Side-chain requirements of an antibody Fv against a clostridial P-II family nitrogen regulator

A protein surface that mixes charged and nonpolar groups poses a difficult chemical problem. Covering its hydrophobic side chains is favorable, but doing so also strips water from neighboring charges, which then need polar partners. The site considered here, on a P-II family nitrogen regulator from Clostridia, was of this kind: a largely helical surface where acidic and basic residues lay among isoleucines and histidines, beside a short loop.

Target sequence: MQVFVFVLNRTEYLEPLMQQFSDHGLKGATVLDSRGMARILVNADDMPMFSGLRALLEPERKSSKTIFCVMEDEQVRIARDIVNHVTGGLDHPDSGIMFAMPVTFVEGLVKRS

Starting antibody Fv: VH: QVQLQESGPGLVKPSETLSLTCTVSGFSISGSHWHWVRQAPGKGLEWLGVITNSGSTKYNTPFTSRLTISVDTSKNQFSLKLSSVTAADTAVYYCARSAHSALDHWGQGTLVTVSS VL: EIVLTQSPDFQSVTPKEKVTITCRASQSVGILVHWYQQKPDQSPKLLIKHADVLLSGIPSRFSGSGSGTDFTLTINSLEAEDAATYYCQQTLITPSTFGQGTKLEIK

Predicted structure:
Amino acid sequence: MQVFVFVLNRTEYLEPLMQQFSDHGLKGATVLDSRGMARILVNADDMPMFSGLRALLEPERKSSKTIFCVMEDEQVRIARDIVNHVTGGLDHPDSGIMFAMPVTFVEGLVKRS
Amino acid sequence: QVQLQESGPGLVKPSETLSLTCTVSGFSISGSHWHWVRQAPGKGLEWLGVITNSGSTKYNTPFTSRLTISVDTSKNQFSLKLSSVTAADTAVYYCARSAHSALDHWGQGTLVTVSS
Amino acid sequence: EIVLTQSPDFQSVTPKEKVTITCRASQSVGILVHWYQQKPDQSPKLLIKHADVLLSGIPSRFSGSGSGTDFTLTINSLEAEDAATYYCQQTLITPSTFGQGTKLEIK
Repeated sequence: MQVFVFVLNRTEYLEPLMQQFSDHGLKGATVLDSRGMARILVNADDMPMFSGLRALLEPERKSSKTIFCVMEDEQVRIARDIVNHVTGGLDHPDSGIMFAMPVTFVEGLVKRS
Repeated sequence: QVQLQESGPGLVKPSETLSLTCTVSGFSISGSHWHWVRQAPGKGLEWLGVITNSGSTKYNTPFTSRLTISVDTSKNQFSLKLSSVTAADTAVYYCARSAHSALDHWGQGTLVTVSS
Repeated sequence: EIVLTQSPDFQSVTPKEKVTITCRASQSVGILVHWYQQKPDQSPKLLIKHADVLLSGIPSRFSGSGSGTDFTLTINSLEAEDAATYYCQQTLITPSTFGQGTKLEIK
């Protein structure tokens, strides 16, 4: 078992991505609102009175979505392929990042017998 | 174990609707994704469509206007309706189950001939 | 639509020889390629899923490899019972598609 994590910067892909996960039997994904360091540092570098104006002028730097899902090792390979298909790939700046980590134990999963 | 069996008329007249049922045993139909695949005599395999465990359907492009796949959970069955058939729709029709996208269980197939 | 092109279309093979069948996708399909065996008058049978995962009960002489656009099914030592038509299928991109098939016969 692994946890698959994807930090999705272009949030217009969220609904298509969740639909594709469902279509391929990947269930139980959790979506969190998140912000990257670059968005936090933009606000710190701005004059305080104009911080809202900078956010308006650079909408691509808004919040991200962080998606995570516990899945079997084979399913991680499938999730990677789906992300690359839906997004067109993560090889461009501001595309996002995905990774997976081993899980030492899992409880609370509802399984079909 | 999972078993799938196609049933329906073997002969359908042109312009009418081809209707097949797949009976599933050994597994609840609501737990998997269910596909129809066909094979014209002497030809290769052609994917027709899928109904997911949530009831969502996807159809191969040439069939979007005339194909319907549906599920009857009370009978543990799913079905295919293909309207306005022609001789080009003569084929062996297979139902199949998928888990994680591969078609791991297949019915035996049923030949449907479209002829006057 | 993703086109899968298999090679060869047909091959006549001596028993115990190694057989290689290729499947090329018109664009990347990741690892979501599956291989099926179909004997005359029978339903297709899943041999390999996800490019390289051998199904339980399939003889170990069968193996698969590849990712992206190029995939291979290998039979290391052909048996007479392996005479069949073999299909690859991609399932990443809707609509799902099959290759045109590769027919193996025994010499």

Residues were numbered sequentially along each chain, not by an antibody convention. Every structure and binding outcome described here came from computation, with no experimental measurement behind it. Each trial introduced substitutions into the parent sequence, meaning the best design up to that point, and was judged against it.

Trial 1. Heavy-chain G31D in CDR-H1 was combined with light-chain L92Q in CDR-L3. The glycine had only grazed target R112, whereas the leucine had rested against target D81, I82 and H85. Predicted binding was greatly reduced, and the starting design was kept. No reliable pose emerged. A polar amide may have been a poor replacement for leucine on this helix, but its effect could not be separated from that of the new aspartate.

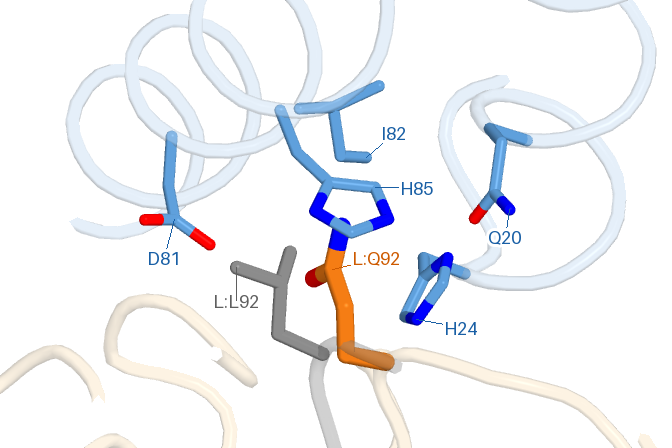
Light-chain L92Q is shown near target D81, I82 and H85, with the old side chain gray, the new one orange and target residues blue. The close-ups each come from a single predicted structure, whose polar contacts are dashed; only those that persist from model to model count as bonds in the text.

Trial 2. Light-chain L92T was made alone, again replacing the leucine that lay against target D81, I82 and H85. The substitution reduced predicted binding and was discarded. The variant could not be placed with confidence. Threonine is shorter and more polar than leucine, and probably covered this patch less well.

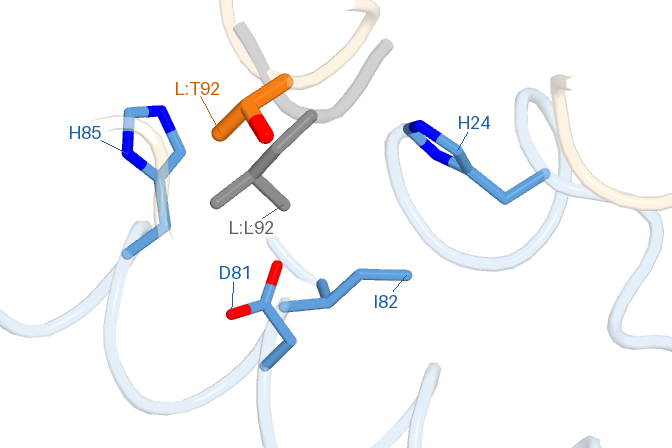
Light-chain L92T is shown with target H24, D81, I82 and H85.

Trial 3. Light-chain D52N in CDR-L2 accompanied light-chain L92V. The aspartate had formed a salt bridge with target R77, and the leucine had covered the patch around target I82. Predicted binding was sharply reduced, so neither substitution was retained. The model gave no dependable arrangement of the complex. Loss of the charge, the shorter reach of valine, or both could have been responsible.

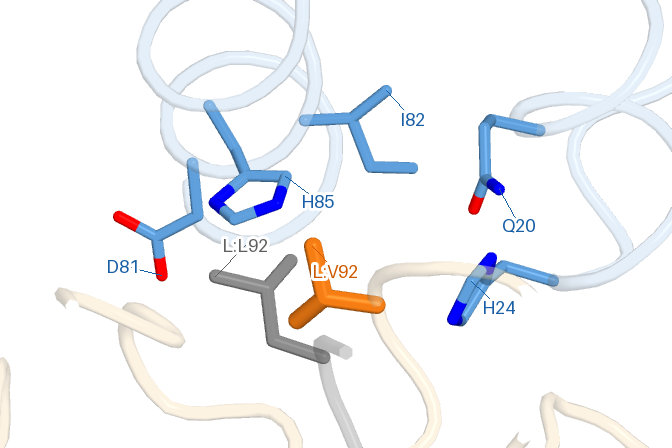
Light-chain L92V is shown with target Q20, H24, D81, I82 and H85.

Trial 4. Light-chain I31K altered a CDR-L1 residue that had leaned on target R77 and made a backbone hydrogen bond to target D81. With predicted binding greatly reduced, the parent sequence stood. The new contacts could not be established, although a lysine here might have been repelled by R77 while giving up the packing of isoleucine.

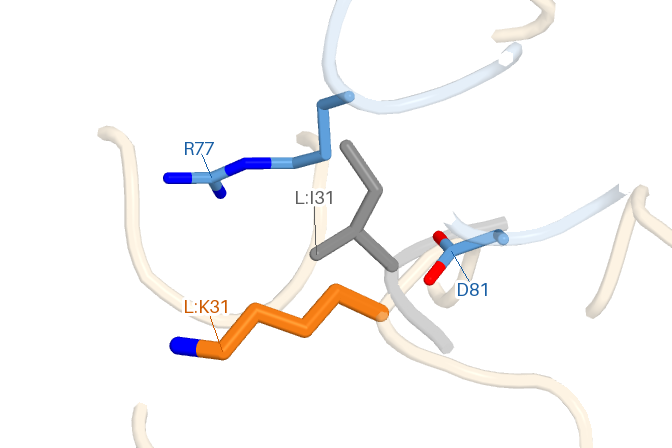
Light-chain I31K is shown beside target R77 and D81.

Trial 5. Heavy-chain T52F replaced a CDR-H2 threonine that had scarcely reached target D23. Predicted binding was improved, and the variant became the parent sequence. The phenylalanine lay against D23, suggesting that its larger ring filled space that threonine had left open. Even a charged residue offers surface for close packing.

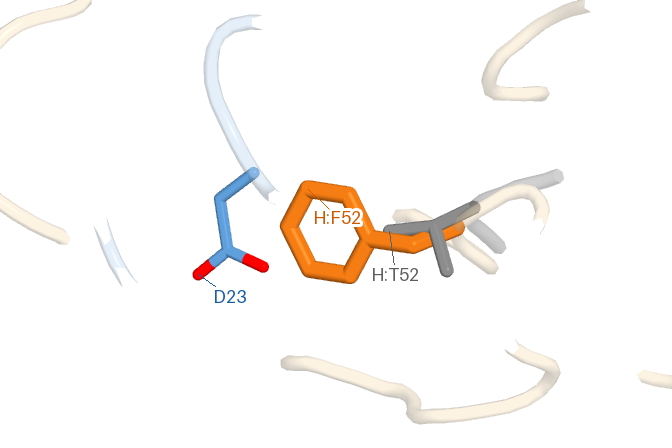
Heavy-chain T52F is shown beside target D23.

Trial 6. Heavy-chain H33R in CDR-H1 was paired with heavy-chain H100M in CDR-H3. The first histidine had lightly touched target S22, D23 and G25, and the second had rested on G25. Predicted binding was essentially unchanged, and the pair was not adopted. The arginine hydrogen-bonded to the backbone of target S22 and D23 but approached the positive charge of target K27, while the methionine met target Q75 and I78. Repulsion may have offset the added contacts.

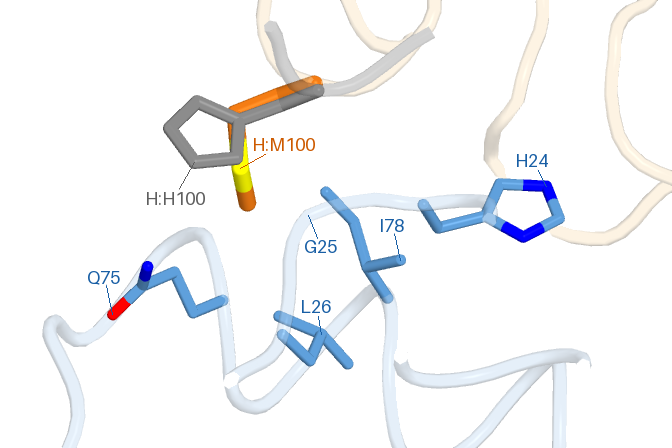
Heavy-chain H100M is shown with target G25, Q75 and I78 among the surrounding residues.

Trial 7. Light-chain L32R in CDR-L1 and light-chain D52I were introduced together. The leucine had contacted target I78, and the aspartate had paired with target R77. The result was a large reduction in predicted binding, and both were dropped. No trustworthy pose was obtained. Placing a charge against nonpolar I78 was a plausible cause, though removal of the salt bridge might have contributed.

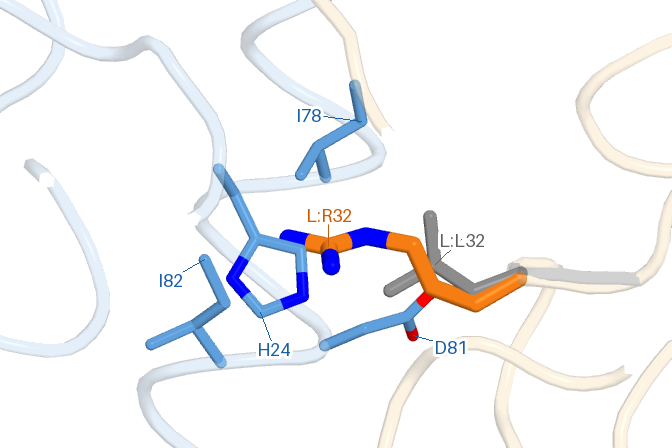
Light-chain L32R, laid onto the earlier design's pose, is shown with target H24, I78, D81 and I82.

Trial 8. Light-chain D52I was next combined with light-chain L92I, changing the partner of target R77 and the leucine against target D81, I82 and H85. Predicted binding was strongly reduced, leaving the parent sequence in place. The geometry of the complex was uncertain. Isoleucine is about as hydrophobic as leucine but branches closer to the backbone, so shape may have mattered, although neither substitution was isolated.

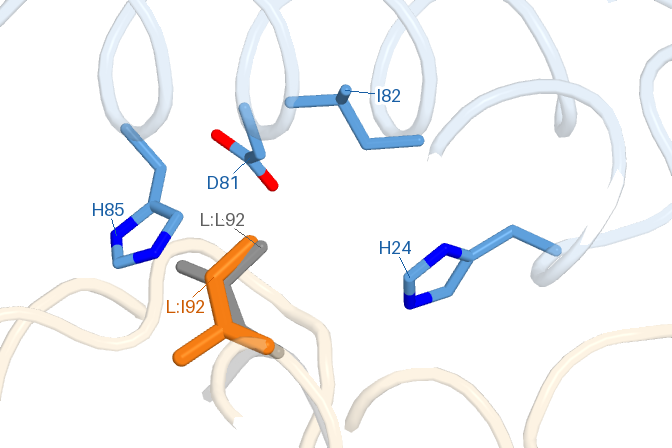
Light-chain L92I is shown with target H24, D81, I82 and H85.

Trial 9. Light-chain D52F alone replaced the aspartate that had bridged to target R77. It left predicted binding about the same and was not carried forward. The ring settled against target E74. Elsewhere, heavy-chain S101 and light-chain L32 gained contact with target H24, and light-chain I31 with target I78, while heavy-chain K58 lost its salt bridge to target D23. New packing apparently compensated for the lost ion pairs, implying that the aspartate was not indispensable.

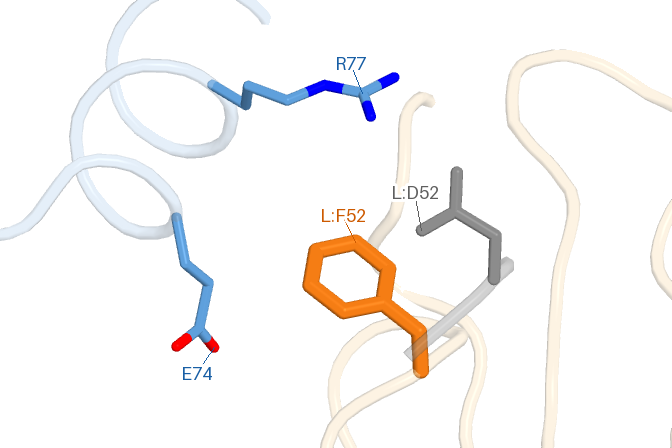
Light-chain D52F is shown with target E74 and R77.

Trial 10. Light-chain L92V was now made by itself, shortening the side chain that had spanned target D81, I82 and H85. Predicted binding was greatly reduced, and leucine was retained. No pose could be assigned with confidence. Valine might thus have sufficed to explain trial 3, and nonpolar character alone seemed inadequate here without the reach and shape of leucine.

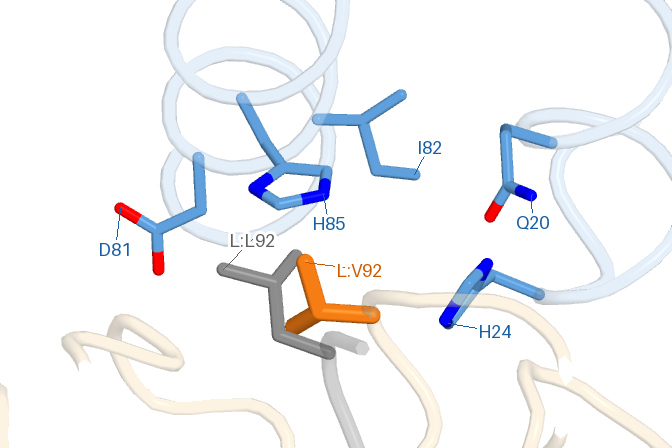
Light-chain L92V is shown among target Q20, H24, D81, I82 and H85.

Trial 11. Heavy-chain S56R in CDR-H2 and heavy-chain S101M in CDR-H3 replaced serines with only marginal contacts, the former with target Q19 and D23 and the latter with target H24. Together they improved predicted binding, and both entered the parent sequence. The arginine lay along Q19 and formed a salt bridge with D23, while the methionine pressed against H24. Both longer side chains probably closed gaps, but their separate contributions were unknown.

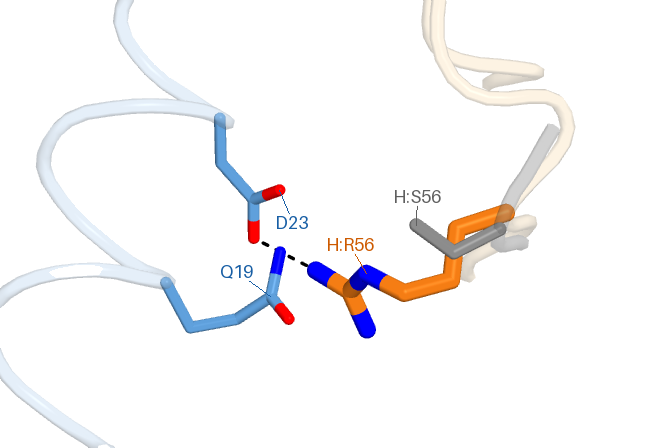
Heavy-chain S56R is shown with target Q19 and D23.

Trial 12. Heavy-chain R56F was tested with light-chain G30M in CDR-L1. The arginine had engaged target Q19 and D23, whereas the glycine had just brushed target D81. Predicted binding was much reduced, and the variant was set aside. Its placement on the target was unresolved. Phenylalanine could not preserve the salt bridge, and replacing glycine might also have crowded or reshaped the light-chain loop.

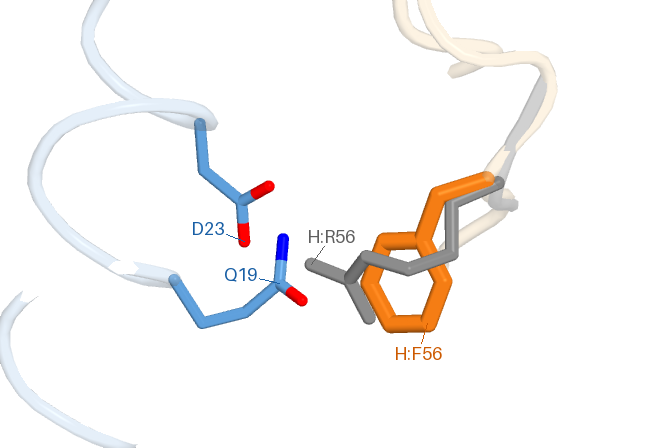
Heavy-chain R56F, laid onto the earlier design's pose, is shown with target Q19 and D23.

Trial 13. Heavy-chain R56S was combined with heavy-chain H100Y. The arginine had contacted target Q19 and paired with D23, while the histidine had hydrogen-bonded to the backbone of target H24 and rested on G25. This combination greatly reduced predicted binding and was not kept. The serine only skimmed Q19. The tyrosine stayed against G25 and hydrogen-bonded to target Q75, but lacked the bond to H24. Loss of the salt bridge, the backbone bond or both probably outweighed the new contact.

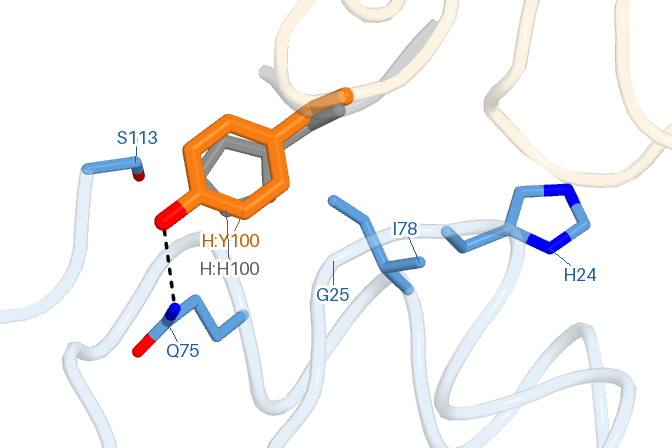
Heavy-chain H100Y is shown with target H24, G25, Q75 and I78.

Trial 14. Heavy-chain F52H and light-chain G30K changed the ring lying against target D23 and the glycine at the fringe of target D81. Predicted binding was sharply reduced, so the parent sequence was retained. Without a reliable pose, contacts could not explain the result. The smaller, polar histidine may have packed less well, or the light-chain loop may have needed its glycine, which was also replaced in trial 12.

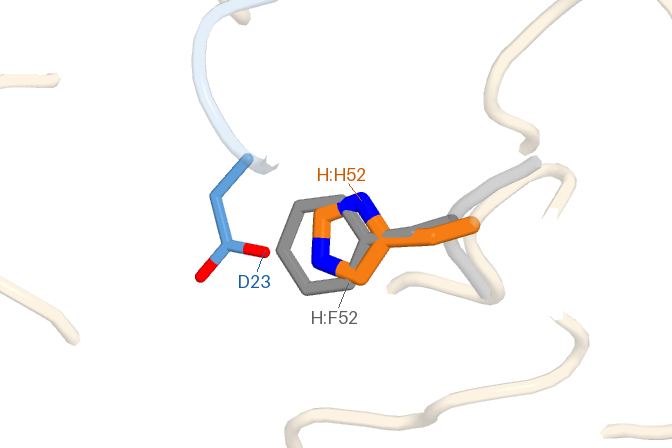
Heavy-chain F52H, laid onto the earlier design's pose, is shown beside target D23.

Trial 15. Heavy-chain H33Y was made together with light-chain I31T. In this parent sequence the histidine had hydrogen-bonded to the backbone of target D23, and the isoleucine had leaned on target R77 while making a backbone hydrogen bond to D81. Predicted binding was improved, and both substitutions were kept. The tyrosine hydrogen-bonded to the backbone of target S22 and covered D23 and G25. The threonine kept the backbone bond and added further hydrogen bonding to D81. Heavy-chain H100 also gained a hydrogen bond to target Q75 and contact with I78, and light-chain L32 reached target D81. Neutral polar groups may have suited positions near target K27 and R77 better than the positive charges tried earlier, although neither substitution could be credited alone.

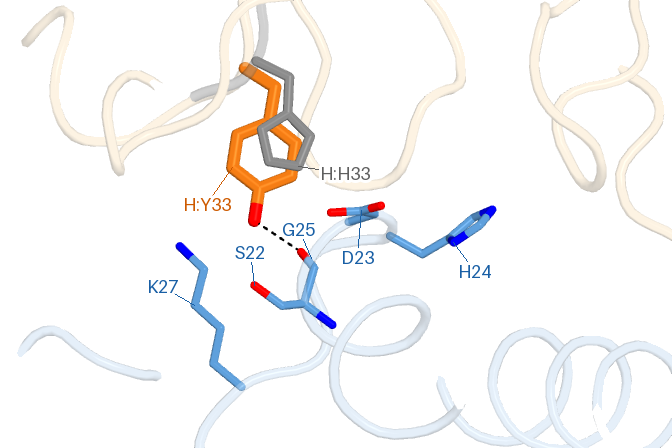
Heavy-chain H33Y is shown with target S22, D23, H24, G25 and K27.

The best design carried heavy-chain H33Y, T52F, S56R and S101M, together with light-chain I31T. Its predicted binding was greatly improved over the start, and its interface was modelled with confidence.

Final sequence: VH: QVQLQESGPGLVKPSETLSLTCTVSGFSISGSYWHWVRQAPGKGLEWLGVIFNSGRTKYNTPFTSRLTISVDTSKNQFSLKLSSVTAADTAVYYCARSAHMALDHWGQGTLVTVSS VL: EIVLTQSPDFQSVTPKEKVTITCRASQSVGTLVHWYQQKPDQSPKLLIKHADVLLSGIPSRFSGSGSGTDFTLTINSLEAEDAATYYCQQTLITPSTFGQGTKLEIK

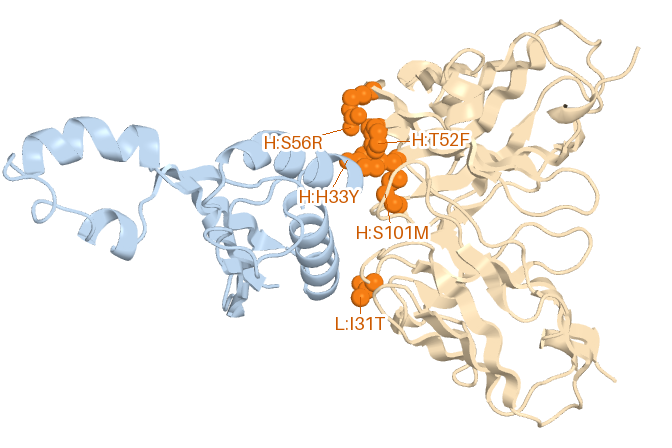
The whole final complex is shown with the target pale blue, the binder pale orange and side chains that differ from the start as orange spheres.

Around target Q19 to G25, the predictions favored large heavy-chain side chains: aromatic rings at 33 and 52, positive charges at 56 and 58 to pair with target D23, and methionine at 101 against target H24. Heavy-chain H100 linked the backbone of this segment to target Q75 and I78. Among the adopted substitutions, only heavy-chain T52F was supported in isolation.

Along the target helix from E74 to H85, the predictions favored light-chain leucine at 92, a nonpolar residue at 32 against target I78, and a neutral hydrogen-bonding residue at 31 beside target D81. Light-chain K49 and H50 engaged target E74 but were never varied, and light-chain position 52 accepted either aspartate or phenylalanine. The clearest choices to avoid were shorter, β-branched residues at light-chain 92 and lysine at light-chain 31. Paired substitutions also argued, less directly, against arginine at light-chain 32, long side chains at light-chain 30 and removal of the arginine at heavy-chain 56.